A tryptophan stands in a loop near the N terminus of the target, ribonuclease inhibitor-like isoform X1 from Ctenopharyngodon idella. It shares the binding site with a tyrosine, a patch of smaller, mostly nonpolar side chains, and glutamates carried on strands.

The target sequence, possibly one domain of the protein: MRLEWCSLTGQCCEIVASVLQSSNSRLIELDMSYNNIWDSGVKLLSDGLMSPNCQLEILRLSGCKVANEGCIYLASALRSNPSHLRELELTCNLLGESGVKMFSDLLNDPNCSLNKLEYVEK

The starting design, a 90-residue minibinder: SPSSEESLKAFEKFLAKQKSPKEAILAMIERAKEALEKLEAKGDPADANKIDHLKNMIEFDEKFAAKGPEKLSPSQRRALKWLFDFIGKV

This is the structural model for those sequences.
Amino acid sequence: MRLEWCSLTGQCCEIVASVLQSSNSRLIELDMSYNNIWDSGVKLLSDGLMSPNCQLEILRLSGCKVANEGCIYLASALRSNPSHLRELELTCNLLGESGVKMFSDLLNDPNCSLNKLEYVEK
Amino acid sequence: SPSSEESLKAFEKFLAKQKSPKEAILAMIERAKEALEKLEAKGDPADANKIDHLKNMIEFDEKFAAKGPEKLSPSQRRALKWLFDFIGKV
């Protein structure tokens, strides 16, 4: 599902989270890049990612105003439900160092499916 | 559409002309600043979100260029491609 540059709001993140939680969810790849989602919208998406019904394997949130708290929400969700998401793209976000470090820990966790993390800051 | 395919070819041609990843990012920053100037001069309130995203991407790319990357990852190429296309529509 590609929702790039759609002027999406935090309310849209609630709707997307409910789609991820649906027992009929078959969504494998979601691209919401270049929308002003903020950390509050990421928190809502993270609720969807924690659902046992979520089958999402690829999440792209480039240019979404994701900062340190958003990284914490995503990392916590992936730790709670580690079996599906393989790829996370966070390019064009001004991320915090502590948030990025939490993803490094997940990449080293053999129980976590995440094996590709992309961001531009080193 | 045909414009999508033409856009990809134009972007790859743009990248191929650059001496390095750093030079590609710097060239993109200059194009983004020109696009920002056009939108700000127009003064259309409907462009507020576009202006905000351009400013954010310029700030990000200035930091990225300063780090002097030796290669562009697939996500970094996608981000530059997105910006290239966005600028072409301004």
């Amino acid at each position: 599902m590609r929702l790039e540059w759609c002027s999406l709001t935090g309310q849209c993140c609630e709707i997307v989270a409910s789609v991820l939680q649906s027992s009929n969810s078959r969504l494998i790849e979601l691209d919401m890049s270049y929308n002003n989602i903020w950390d509050s919208g990421v928190k809502l998406l993270s609720d969807g990612l924690m659902s046992p019904n979520c089958q999402l394997e690829i999440l792209r949130l480039s240019g979404c105003k994701v900062a340190n708290e958003g990284c914490i929400y995503l990392a916590s969700a992936l730790r709670s439900n580690p079996s599906h998401l393989r790829e996370l793209e966070l390019t064009c976000n001004l991320l915090g160092e502590s948030g990025v470090k939490m993803f490094s820990d997940l990449l080293n966790d053999p129980n976590c499916s995440l094996n590709k993390l992309e961001y531009v800051e080193k | 559409s045909p414009s999508s395919e033409e856009s990809l070819k134009a972007f790859e041609k743009f990248l191929a002309k650059q001496k390095s990843p750093k030079e590609a990012i710097l060239a993109m920053i200059e194009r983004a600043k020109e696009a920002l100037e056009k939108l700000e001069a127009k003064g259309d309130p409907a462009d507020a979100n576009k202006i905000d995203h351009l400013k954010n991407m310029i700030e990000f790319d200035e930091k990225f260029a300063a780090k002097g990357p030796e290669k562009l990852s697939p996500s970094q190429r996608r981000a530059l491609k997105w910006l290239f296309d966005f600028i072409g529509k301004v």

However plausible they look, the structures and binding effects described here are computed predictions, not measurements.

Binder helices 3 and 4 face the site. Their K50, H53, M57, W82 and F86 gather around target W5 and Y34, while binder F60 lies against the target loop from T91 to L94. Salt bridges join binder D52 to target K65 and binder R78 to target E89. Each mutant is made from, and compared with, the best design so far, called the reference.

The first mutant is M57H+K67Q. Binder M57 rests against target Y34, and binder K67 lies along target K122, hydrogen bonding to its backbone. If this pair is engineered into the binder, the target is predicted to find it a far looser partner. No reliable bound arrangement emerges. The shorter, uncharged glutamine may fail to hold the target's C terminus, but this mutant cannot separate the two mutations. The starting design remains the reference.

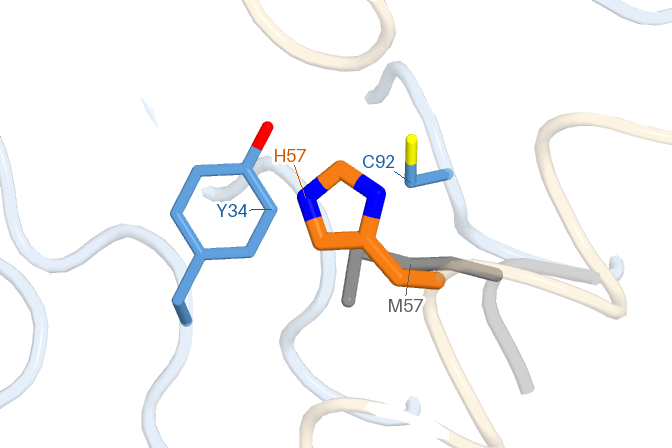
M57H overlaid on the reference pose, with the old side chain in gray, the new one in orange, and target Y34 and C92 in blue. Only one of the repeated predictions is pictured each time, with dashes for its possible hydrogen bonds; the discussion ignores those that don't recur across predictions.

M57H+K89Q again replaces the methionine beside target Y34, now along with a helix 4 lysine that has no lasting contact with the target. On a first pass, the pair seems to help predicted binding greatly. H57 keeps the contact with target Y34 and also reaches C92, while binder Q89 stays free of the target. The histidine ring may suit the space between those target residues, although neither mutation is tested alone. Since histidine is tolerated here, K67Q becomes the likelier cause of the previous loss. M57H+K89Q is the new reference.

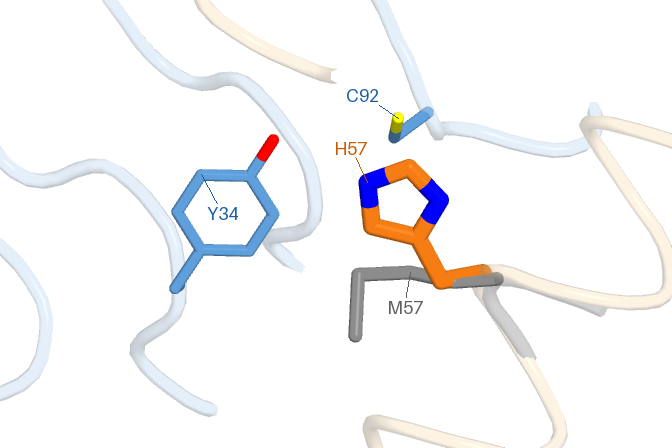
M57H beside target Y34 and C92.

H53F alters a histidine that nestles among target W5, Y34 and N35 and hydrogen bonds to N36. The mutation deserves a look because it is predicted to impair binding severely. The binder can no longer be placed with confidence. Phenylalanine preserves a flat ring but has no ring nitrogen to donate or accept a hydrogen bond, which suggests that this spot needs polarity as well as shape.

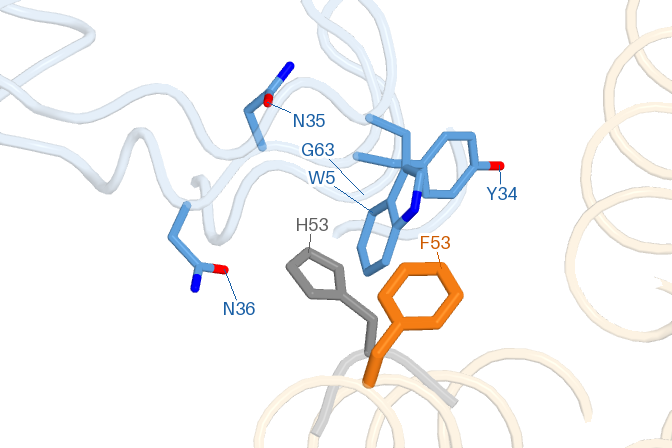
H53F overlaid on the reference pose, among target W5, Y34, N35 and N36.

S75V+A79E changes adjacent turns of helix 4. S75 sits against target E89 and E118 and hydrogen bonds to T91 and E118, while binder A79 only grazes target Y34, T91 and C92. As far as modelled binding goes, the pair is highly detrimental, leaving no dependable complex. Either mutation could be responsible: valine lacks the serine hydroxyl, and glutamate brings bulk and negative charge toward an already acidic surface.

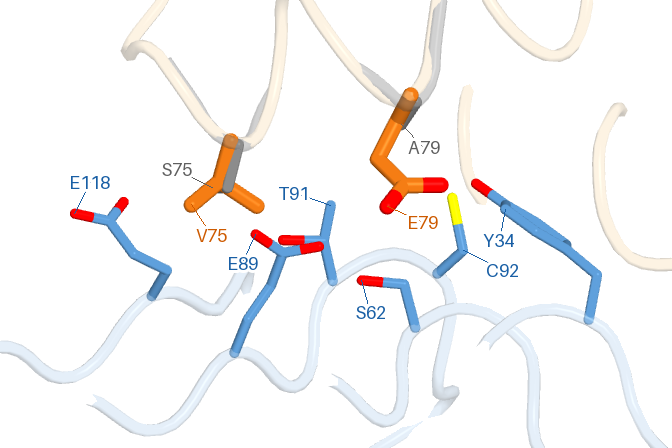
S75V+A79E overlaid on the reference pose, near target Y34, E89, T91 and E118.

F60M replaces the ring that spreads across target T91, C92, N93, L94 and V120. Judged against the reference, this mutant's predicted hold on the target is far looser, and its position is uncertain. Methionine is also hydrophobic, so the likely loss is the broad, rigid face that phenylalanine presents to the loop.

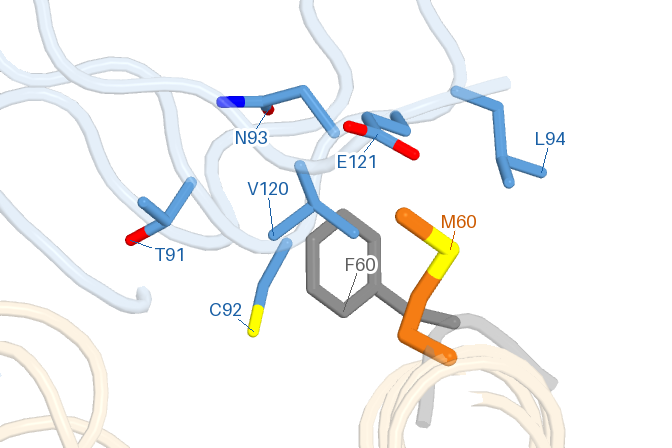
F60M with target T91, C92, N93, L94 and V120.

In S73A+A79I, the original loop serine hydrogen bonds to target E118, and the alanine lies at the edge of contact with target Y34, T91 and C92. There is reason to expect that the pair makes binding much weaker. No convincing complex forms in the model. The missing hydroxyl may cost a polar anchor, or isoleucine may crowd a gap suited to a methyl group.

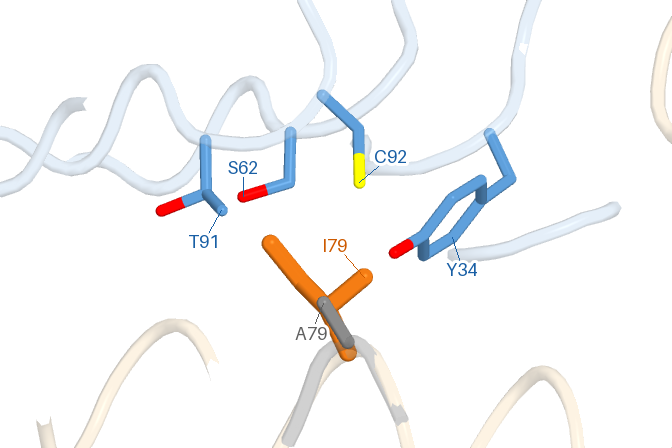
A79I overlaid on the reference pose, facing target Y34, S62, T91 and C92.

F64M changes a helix 3 phenylalanine that leans on target V120. With methionine built in here, the target is expected to find the binder a looser partner. M64 still meets target V120, though binder F60 loses touch with target N93. Reaching the valine is apparently not enough, and the aromatic ring may help to support the binder's own structure.

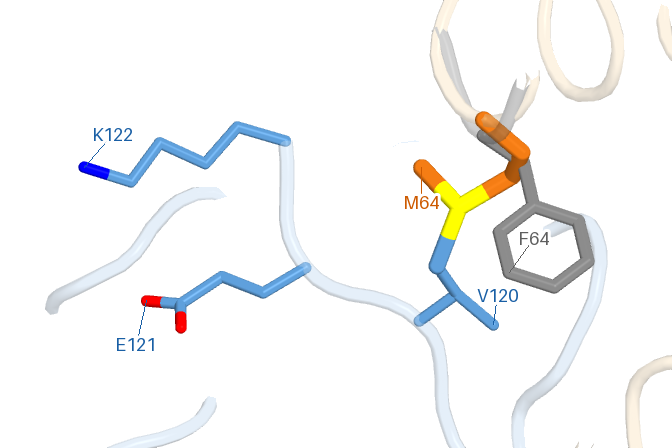
F64M near target V120, E121 and K122.

F64I puts a branched side chain in place of the same ring against target V120. At first reading, it seems to hurt predicted binding badly. I64 only skims the valine, and binder F60 again parts from target N93. Isoleucine is shorter than methionine and branches close to the backbone, so it may be a still poorer substitute for a ring within this helix.

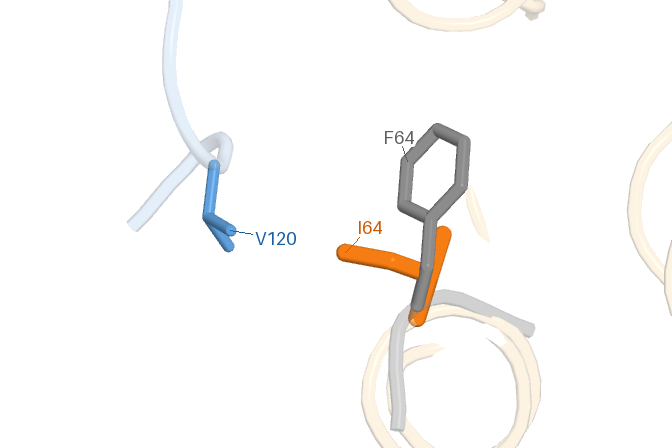
F64I beside target V120.

F60L returns to the phenylalanine covering target V120 and the loop from T91 to L94. It merits attention because it sharply impairs computed binding, with no trustworthy placement of the binder. Leucine and methionine differ in shape yet fare alike, strengthening the inference that this patch favors an aromatic face.

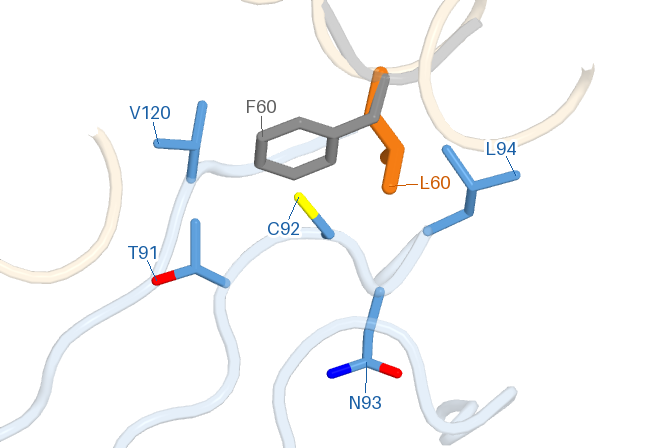
F60L overlaid on the reference pose, against target T91, C92, N93, L94 and V120.

N49H+F86Y alters an asparagine that hydrogen bonds to target N36 and a phenylalanine that rests on target W5. Where predicted binding is concerned, the combination is strongly detrimental. The complex is too uncertain for new contacts to be read. Both replacements are larger, so histidine might spoil the hydrogen bond geometry, or the tyrosine hydroxyl might fit poorly near the tryptophan.

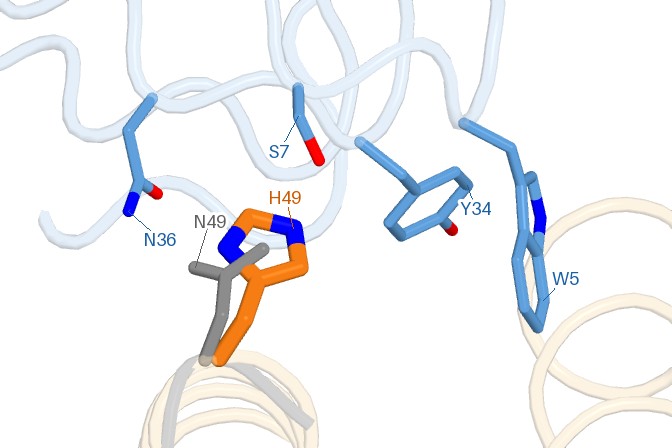
N49H with target W5, S7, Y34 and N36.

N49T+F64A changes the same partner of target N36, together with the ring on target V120. Set against the reference, the mutant's modelled grip is much looser, and it finds no well-defined seat. Removing the ring fits the earlier losses at binder position 64, but threonine's shorter reach could also contribute. The reference is still M57H+K89Q.

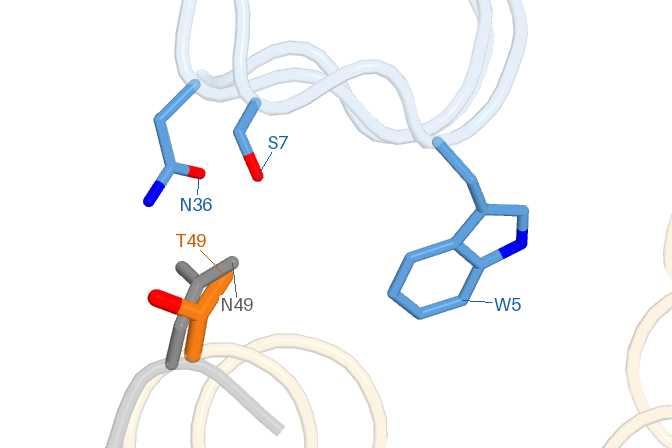
N49T near target W5, S7 and N36.

F86L trims the helix 4 side chain that lies against target W5. There is reason to expect that it makes binding stronger. L86 only brushes the tryptophan, and other contacts lapse: binder H53 with target N35, binder H57 with target Y34, and binder F60 with target N93. These changes do not explain the gain, though leucine's preference for helices may play a part. They do suggest that losing N93 was not in itself the trouble with F64M and F64I. F86L joins the reference.

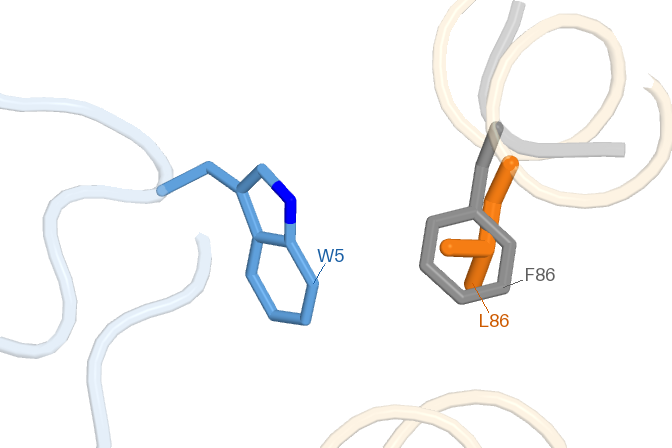
F86L beside target W5.

F64L+R78V replaces the ring on target V120 and an arginine that pairs with target E89 while lying near the like-charged target R60. If both are introduced, the target is predicted to find a far looser partner. The model offers no credible docking. Any relief of repulsion may be outweighed by the lost salt bridge, but the missing ring at binder position 64 could also account for the result.

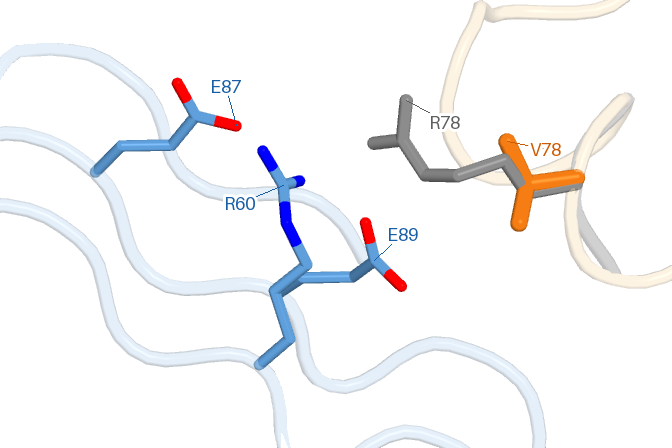
R78V overlaid on the reference pose, opposite target R60, E87 and E89.

F64W+W82F enlarges the ring that meets target V120 and shrinks the one lying against target W5 and Y34. On a quick assessment, the exchange seems to help predicted binding. F82 keeps both aromatic partners, whereas W64 has no persistent target contact. Binder L86 now settles against target W5, and binder N56 leaves target K65. The smaller F82 may let helix 4 sit closer, and W64 may brace the binder itself, but neither can be credited alone. Both pass into the reference.

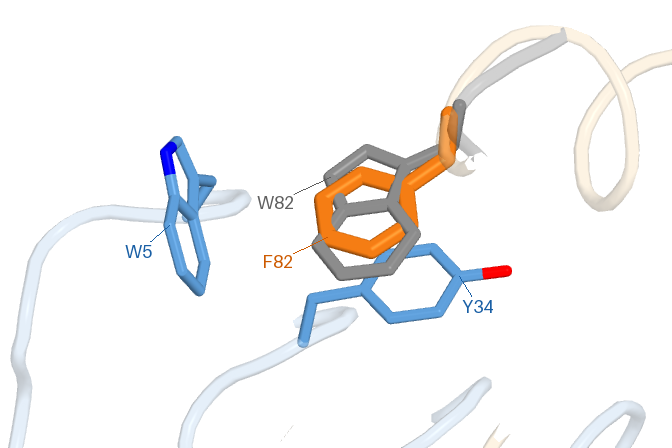
W82F against target W5 and Y34.

P69E changes a binder loop proline that makes no regular contact with the target. It is worth examining because it impairs predicted binding, although E69 also stays clear of the target. Binder W64 gains contact with target C92, and binder R78 with target R60, while the hydrogen bond to target E118 passes from binder S73 to S75. Binder E59 and F60 lose target L94 and T91, respectively. Proline probably stiffens the loop and so helps to align helices 3 and 4. The reference keeps it.

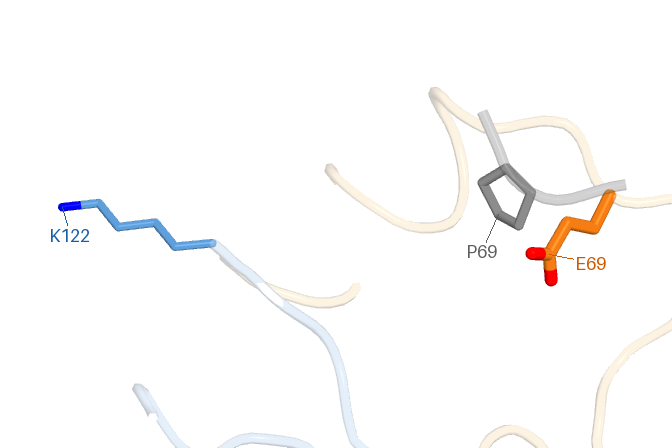
P69E with target K122.

S75R replaces a serine that, in the current reference, hydrogen bonds to target E89 and T91 and tucks against E118. For binding to the target, the mutation is computed to be very detrimental, and no clear binding mode survives. Arginine would seem to complement the glutamates, but it is probably too long for a place where a small hydroxyl already reaches its partners.

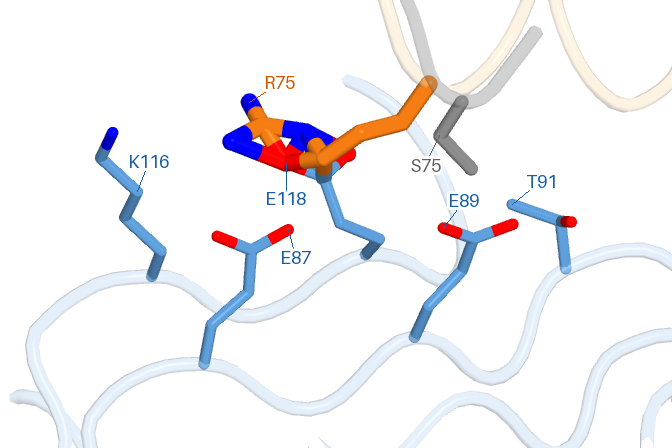
S75R among target E87, E89, T91, K116 and E118.

The best design overall carries M57H+F64W+W82F+F86L+K89Q. It has a confidently modelled interface and is predicted to bind far better than the starting design.

Its sequence: SPSSEESLKAFEKFLAKQKSPKEAILAMIERAKEALEKLEAKGDPADANKIDHLKNHIEFDEKWAAKGPEKLSPSQRRALKFLFDLIGQV

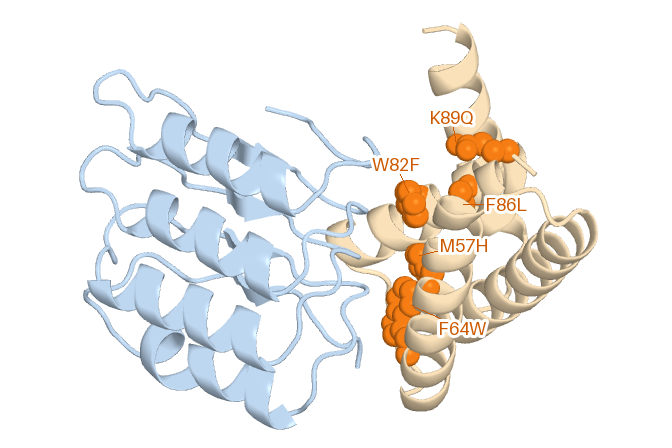
The whole final complex, with the target in pale blue, the binder in pale orange, and side chains that differ from the start as orange spheres.

The predictions favor a binder that meets the target's aromatic residues with moderately sized side chains. Binder F82 covers target W5 and Y34, with binder L86, N49 and K50 also around the tryptophan. Binder H53 combines a ring with a hydrogen bond to target N36, and binder H57 lies against target C92. For the patch around target L94 and V120, the preference is phenylalanine at binder position 60. Binder position 64 fares best when aromatic, even without steady target contact.

On the acidic strands, the predictions favor small hydroxyl groups at binder S73 and S75, with binder P69 retained in the preceding loop. The best design also keeps the salt bridges from binder R78 to target E89 and from binder D52 to target K65, although neither these nor S73 is tested in isolation. The changes to avoid are aliphatic replacements at binder positions 60 and 64, a nonpolar ring at 53, and bulk at 75. Larger side chains at 79 and substitutions at 49 and 67 also call for caution, though their predicted cost is seen only in double mutants.